The starting design was a 123-residue nanobody that sat against a largely helical face of its target, a phosphopantetheine attachment site domain from Actinomycetes. All structures and outcomes here were computed, so they are plausible estimates rather than measurements.

Target sequence: MTEQAWTAPFEETLRRYLTLLPPGTPISEDLSLATYGVDSLATVSLLLDLEEAFDVTFPDHLLTESTFATPAGLWAVIDSLLVHDSAR

Starting nanobody: EVQLVESGGGLVKPGGSLRLSCAASGFTFSTYIMAWFRQAPGKEREFVSAIFTDGRALYADSVKGRFTISRDNAKNSLYLQMNSLRAEDTAVYYCAAFRYRPGYGRGRRGVVWGQGTLVTVSS

This is the structural model for those sequences.
């Protein structure tokens, strides 16, 4: 099933940072996070919130602005980290 | 009183290197996320790099591979090693400090800025 590309906790965390997206608007996979409120300082906070929410740690090579460009790209990193982590 | 003082700016030729420093005082340095921003004439201030309290670093795509951010918590100092400099790197570089606040989205509260140091990359 591909009805939802990511989990509800991911979407809930992301919506706290999408301050320029009207409430209730669906988050598309290719939505520009920067356009809808995720500037560089918000990106730092979003990263740490996601690491806490999913109990993961982003490796250094993925800490780039492009990693935080879209919801799908960001989720793909988290999902990959969950697959390689023994804790779920 | 919280203060951030940048130094190390100057004139350098394209392809050259500079190392910027930021001396911090008035707060517990090790608990703050530190960052570099820059502002070119006529442009908005833009993100360059941040270093987290655990030492991981985030880079703007335009500087990744050329710039290295680091911190020395014992000296309350933040650094930016800039290599392979280009004309578009010309800007006033600012040190910034802030603390992470769990559960908050976009916020400017508690961001401390330095006065800036000028970097000019020119033939």
């Amino acid at each position: 099933m591909t009805e939802q590309a990511w989990t509800a906790p991911f979407e809930e965390t992301l919506r706290r940072y999408l301050t320029l997206l009207p409430p209730g608007t669906p988050i598309s996979e290719d939505l520009s996070l920067a356009t809808y409120g995720v500037d560089s300082l918000a990106t730092v906070s979003l990263l740490l919130d996601l690491e806490e929410a999913f109990d993961v740690t982003f490796p250094d090579h993925l800490l780039t602005e492009s990693t935080f460009a879209t919801p799908a790209g960001l989720w793909a990193v988290i999902d990959s980290l969950l697959v390689h982590d023994s804790a779920r | 009183e919280v203060q951030l003082v940048e130094s190390g700016g100057g004139l350098v030729k394209p392809g050259g290197s500079l190392r910027l420093s930021c001396a911090a005082s008035g707060f517990t340095f090790s608990t703050y996320i530190m960052a570099w921003f820059r502002q070119a004439p006529g442009k908005e201030r833009e993100f360059v790099s941040a270093i987290f309290t655990d030492g991981r670093a985030l880079y703007a795509d335009s500087v990744k591979g050329r710039f290295t951010i680091s911190r020395d918590n014992a000296k309350n100092s933040l650094y930016l090693q800039m290599n392979s400099l280009r004309a578009e790197d010309t800007a006033v570089y600012y040190c910034a400090a802030f603390r992470y606040r769990p559960g908050y989205g976009r916020g400017r509260r508690g961001v401390v800025w330095g006065q800036g140091t000028l970097v000019t990359v020119s033939s």

Numbering runs sequentially along each chain, not by an antibody scheme. The binder's Ile33, Phe37, Phe52 and Phe98 covered a hydrophobic patch formed by target Leu41, Val44, Leu47 and Leu48. In CDR2, Arg56 paired with target Glu51, and Leu58 rested on the target's Leu63–Thr64 loop. In CDR3, Tyr100 and the Gly103 backbone hydrogen-bonded to target Asp49. Each variant was compared with its parent, the best design up to that point.

## Variant 1: A57D

After A57D, the binder showed a predicted loss in affinity. Like alanine, aspartate at this CDR2 position only grazed target Leu63, so the contacts do not explain the loss. A partly shielded charge may have been costly.

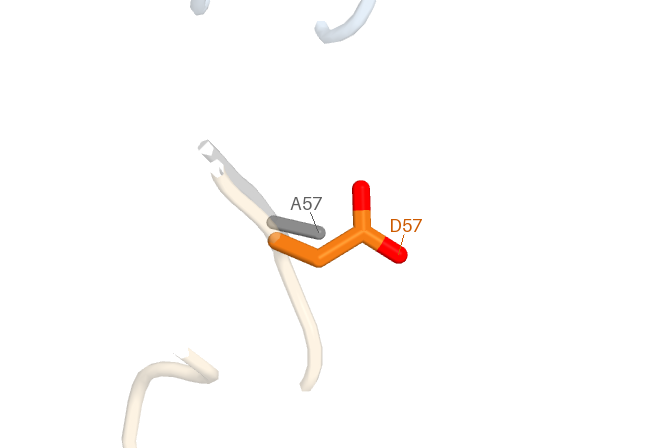
A57D, with the old side chain gray and the new one orange; target residues, blue in other close-ups, are too distant to be drawn. Throughout, dashed lines are the polar contacts of just the one model drawn; only those that persist from model to model count as bonds in the text.

## Variant 2: F52T

With F52T, the binder was expected to bind less tightly. Phe52 in CDR2 had covered target Val44, Leu47 and Leu48, and the variant could not be placed reliably. Threonine is probably too short and polar for that patch.

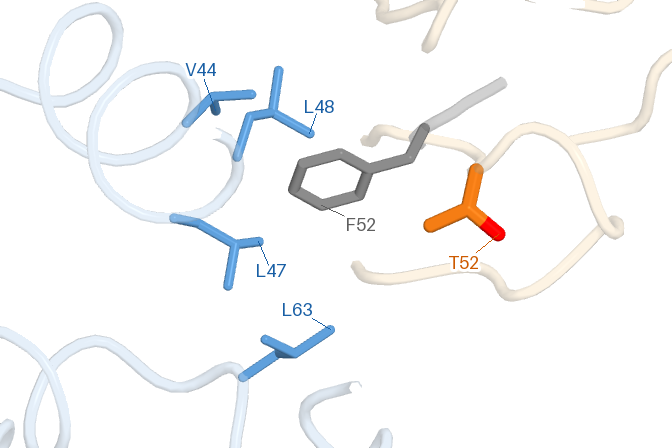
F52T beside target Val44, Leu47, Leu48 and Leu63.

## Variant 3: A57S

The modelled interaction of the A57S variant kept about the parent's strength. Serine still just brushed target Leu63, while binder Arg106 gained contact with target Thr19. A small, neutral residue seemed tolerable here, but the starting design remained the parent.

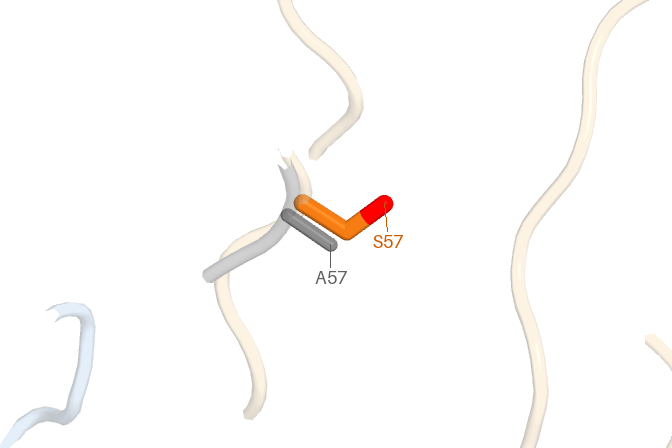
A57S, with no target residue near enough to show.

## Variant 4: F98L+Y100K

With F98L+Y100K in CDR3, the binder was predicted to underperform the parent. Leu98 preserved the contacts with target Leu41 and Val44. Tyr100 had lain across target Ser45, Leu48 and Asp49, whereas lysine scarcely reached Leu48, and the hydrogen bonds from binder positions 100 and 103 to Asp49 disappeared. That points to losing the tyrosine, although neither mutation was tested alone.

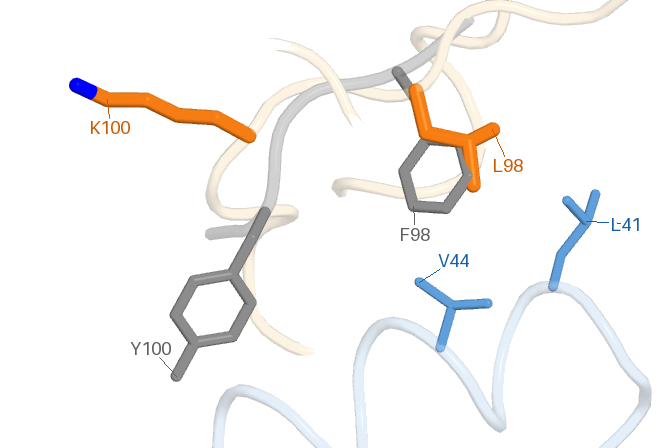
F98L+Y100K near target Leu41 and Val44, with the parent overlaid on the new pose.

## Variant 5: L58D+G105I

After L58D+G105I, predicted affinity fell sharply. Binder Leu58 had rested on target Leu63 and Thr64, and Gly105 had skimmed target Tyr17 and Ser45. No dependable pose emerged for the variant. A carboxylate facing a leucine is a plausible problem, but the added bulk in CDR3 may also have mattered.

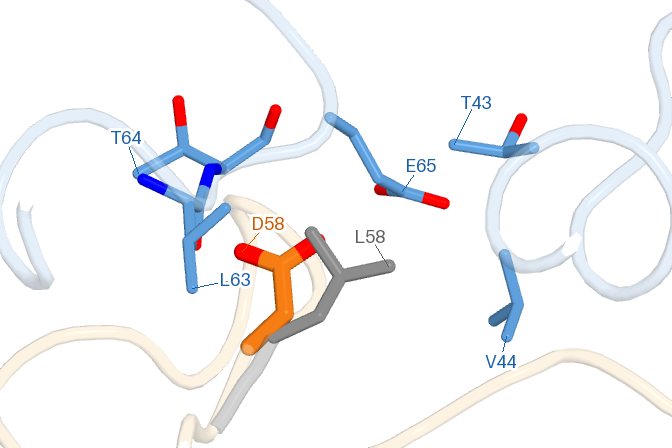
L58D overlaid on the parent's pose, beside target Thr43, Val44, Leu63, Thr64 and Glu65.

## Variant 6: G105P

With G105P, the binder was expected to bind more tightly. Where glycine had made only glancing contact, proline settled against target Arg16. Elsewhere, binder Tyr59 and Lys64 gained hydrogen bonds to the backbones of target Leu63 and Asp60, while binder Arg56 lost its bond to the backbone of target Phe58. Proline adds nonpolar surface and restricts the backbone, which may have steadied CDR3. This variant became the parent.

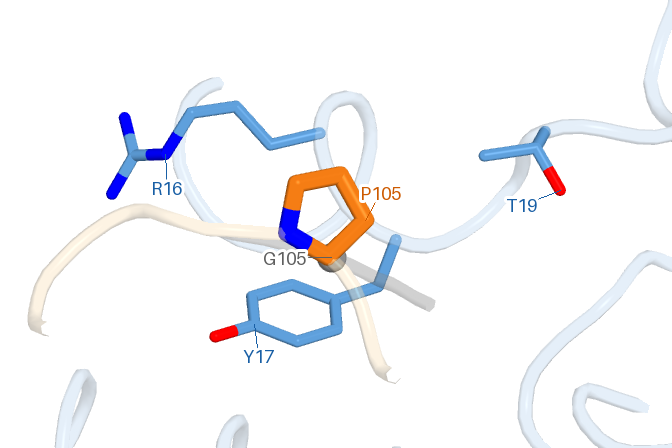
G105P with target Arg16, Tyr17 and Thr19.

## Variant 7: L58F

The computed interaction of the L58F variant gained strength over the parent. The new CDR2 ring kept leucine's contacts with target Leu63 and Thr64 and also reached Thr43, Glu65 and Phe68. Broader packing apparently outweighed a lost backbone hydrogen bond between binder Tyr59 and target Glu65. L58F was carried forward alongside G105P.

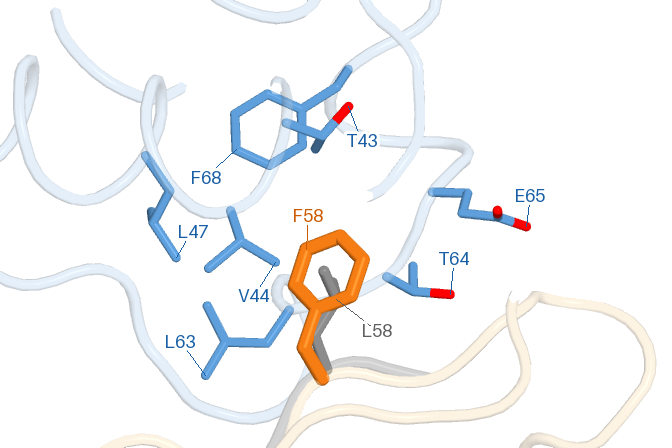
L58F among target residues including Thr43, Leu63, Thr64, Glu65 and Phe68.

## Variant 8: R106L+G107T

With R106L+G107T in place, the binder roughly matched the parent in predicted affinity. Arg106 in CDR3 had shared a backbone hydrogen bond with target Ala42. Leucine instead lay against target Leu41, Val44 and Ser45, its backbone bonding to Ser45. Thr107, like glycine, hardly met target Leu41. The extra packing brought no clear net benefit, and the pair was not kept.

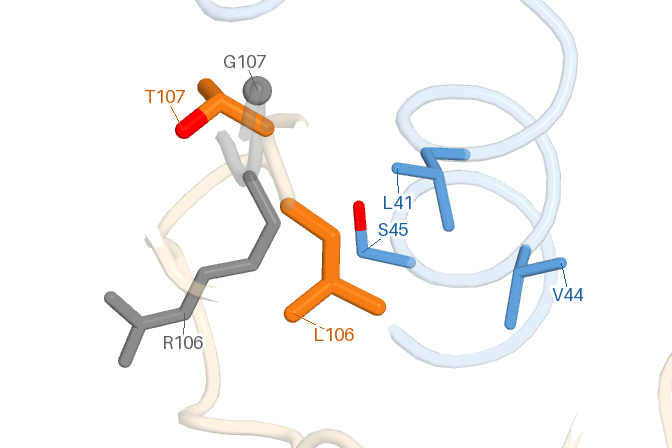
R106L+G107T beside target Leu41, Val44 and Ser45.

## Variant 9: I33M

After I33M, the binder lost predicted affinity. Isoleucine in CDR1 had touched target Val44, and the longer methionine reached Leu48 too. However, the binder shifted, separating its Phe52 from target Val44 and its Phe58 from target Glu65. The local gain seems to have cost a better fit elsewhere.

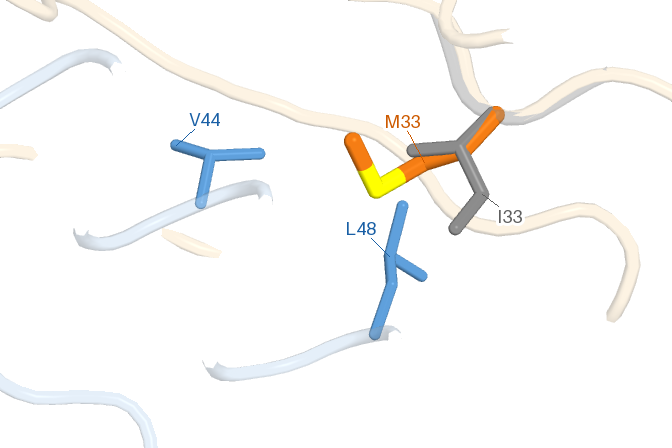
I33M near target Val44 and Leu48, with the parent overlaid on the new pose.

## Variant 10: Y100F+R106N

With Y100F+R106N, weaker binding was expected. Phe100 still covered target Ser45, Leu48 and Asp49 but, lacking the hydroxyl, made no hydrogen bonds to Asp49. Binder Asn106 lost the backbone bond to target Ala42 and made only light contact. Either loss in CDR3 could have been responsible.

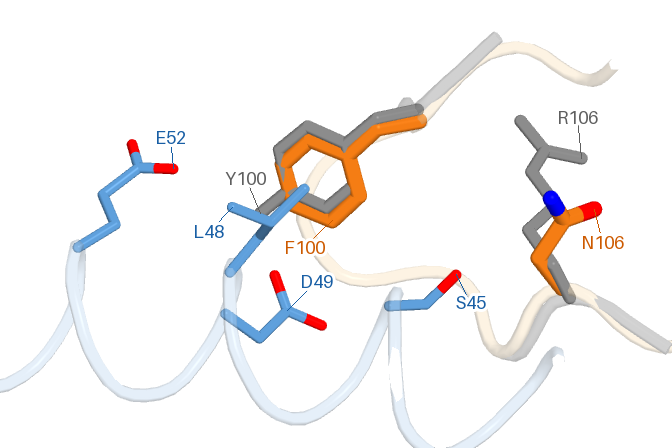
Y100F+R106N with target Ser45, Leu48, Asp49 and Glu52.

## Variant 11: F52L+R108E

The modelled interaction of the F52L+R108E variant was about as strong as the parent's. Leu52 held on to target Val44 but not Leu47 or Leu48, and reversing the charge at binder position 108 removed a salt bridge to target Asp39. New contacts from CDR3 to target Ala42 and Ser45 may have compensated, and leucine at least kept position 52 hydrophobic. The parent stayed.

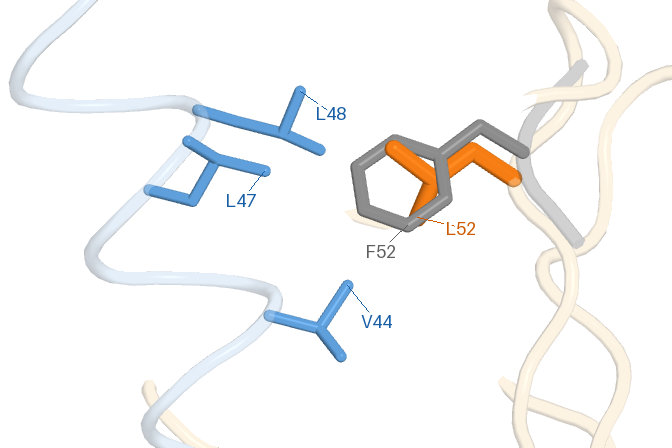
F52L beside target Val44, Leu47 and Leu48.

## Variant 12: Y59S

With Y59S in place, the binder was predicted to be about level with the parent, which was retained. Serine kept the backbone hydrogen bond to target Leu63 and lost the one to Thr64, which binder Lys64 now touched. This CDR2 position engaged the target through its backbone, which may explain why the ring was dispensable.

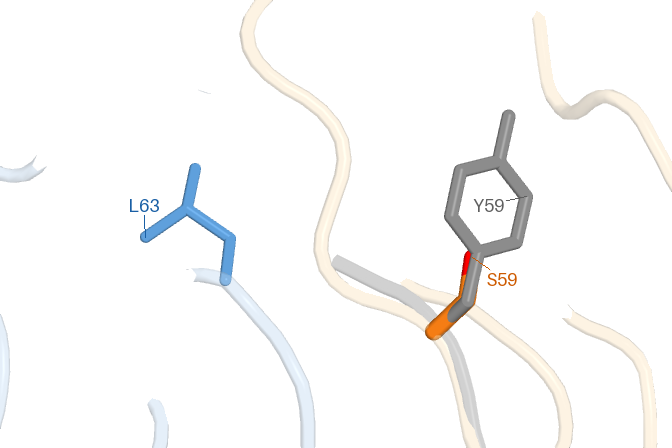
Y59S next to target Leu63.

## Variant 13: A57N+Y104F

After A57N+Y104F, the binder showed a large loss in predicted affinity. Position 57 still only grazed target Leu63, while Phe104 gave up tyrosine's faint contacts with target Tyr17 and Asp49. Binder Tyr59 and Asp61 lost hydrogen bonds to the target's Leu63–Thr64 loop, though others formed elsewhere. These changes do not readily account for so steep a drop.

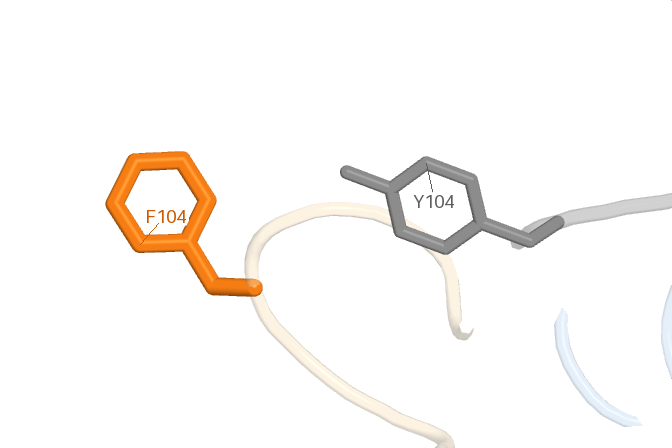
Y104F, with the parent overlaid on the new pose and no target residue close enough to draw.

## Variant 14: G103L

With G103L, the binder was expected to bind far less tightly. The glycine backbone had hydrogen-bonded to target Asp49, whereas leucine found no lasting contact. The pose moved, taking binder Ile33 and Phe52 off target Val44. This part of CDR3 may need glycine's small size or unusual backbone freedom.

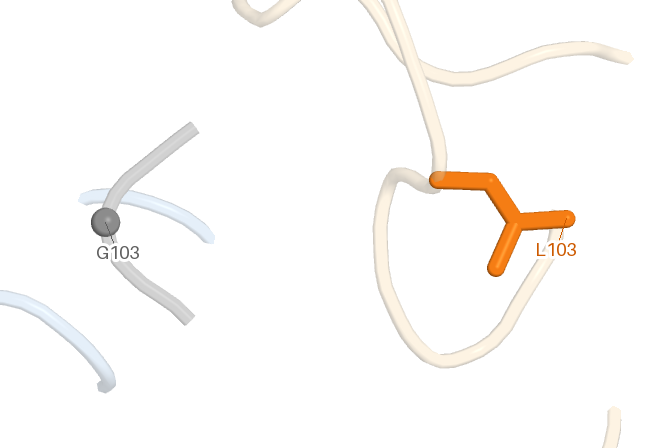
G103L, with the parent overlaid on the new pose and no target residue within drawing range.

## Variant 15: R56Y+G103Q

The computed interaction of the R56Y+G103Q variant was much weaker than the parent's. Its placement was too uncertain for contacts to be read. Tyrosine cannot reproduce Arg56's salt bridge to target Glu51, and glutamine replaced the glycine that had bonded to target Asp49. Their separate effects are unknown.

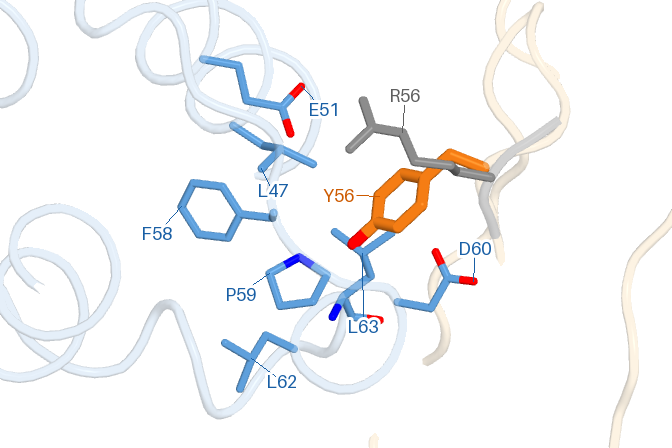
R56Y overlaid on the parent's pose, near target residues including Leu47, Glu51, Phe58 and Leu63.

## Variant 16: R106L+V111G

With R106L+V111G in place, the binder was predicted to outperform the parent. Leu106 again traded the backbone bond to target Ala42 for one to Ser45 and nestled against Leu41, Val44 and Ser45. Gly111 lost valine's marginal contact with target Leu41. Since R106L+G107T had been neutral, the partner mutation seems to matter, and perhaps Gly111 let CDR3 settle more comfortably. Both mutations were carried forward.

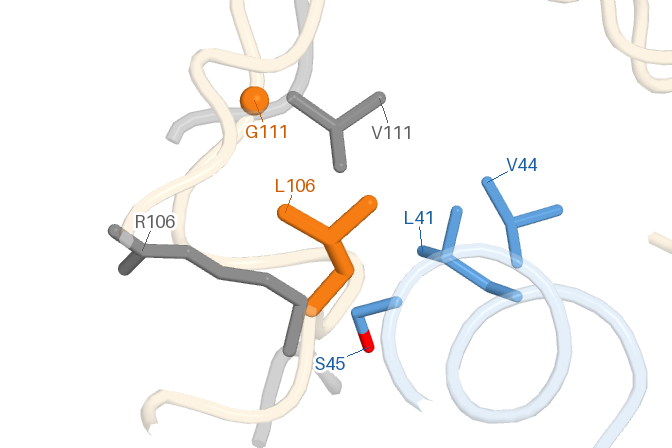
R106L+V111G with target Leu41, Val44 and Ser45.

## Variant 17: G103Y

After G103Y, predicted affinity fell below that of the new parent. Tyrosine kept the backbone hydrogen bond to target Asp49 and reached target Arg16, but binder Tyr100 lost its packing against Asp49. Once more, a side chain here appeared to disturb the surrounding fit.

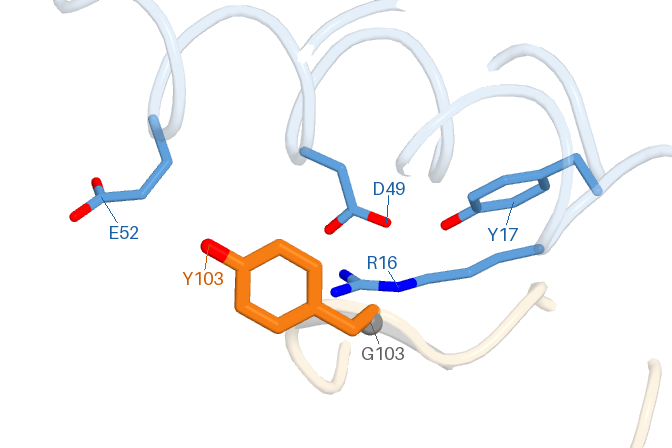
G103Y with target Arg16, Tyr17, Asp49 and Glu52.

## The resulting design and the target's preferences

The best design was variant 16, carrying L58F+G105P+R106L+V111G. It was predicted to bind far better than the start, with a confidently modelled interface.

Final sequence: EVQLVESGGGLVKPGGSLRLSCAASGFTFSTYIMAWFRQAPGKEREFVSAIFTDGRAFYADSVKGRFTISRDNAKNSLYLQMNSLRAEDTAVYYCAAFRYRPGYPLGRRGGVWGQGTLVTVSS

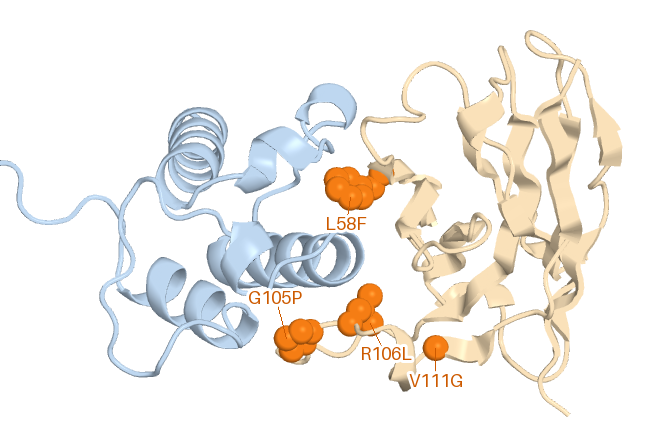
The final complex, with the target pale blue, the binder pale orange and the side chains that differ from the start as orange spheres.

The predictions favor hydrophobic cover over target Leu41, Val44, Leu47 and Leu48, supplied by binder Ile33, Phe37, Phe52, Phe98 and Leu106, the last improving the design only when paired with Gly111. They also favor an aromatic ring at binder position 58, against the target's Leu63–Thr64 loop, and proline at 105, near target Arg16 and Tyr17.

Around that core, the preferred designs kept binder Tyr100 and Gly103 hydrogen-bonded to target Asp49, and binder Arg56 paired with target Glu51, although Tyr100 and Arg56 were never mutated alone. On the binder, the predictions argue against bulk at 103, a small polar residue at 52, methionine at 33 and aspartate at 57, and less certainly against aspartate at 58. Added contacts were not enough by themselves, so each mutation is best judged by its modelled effect on the whole interface.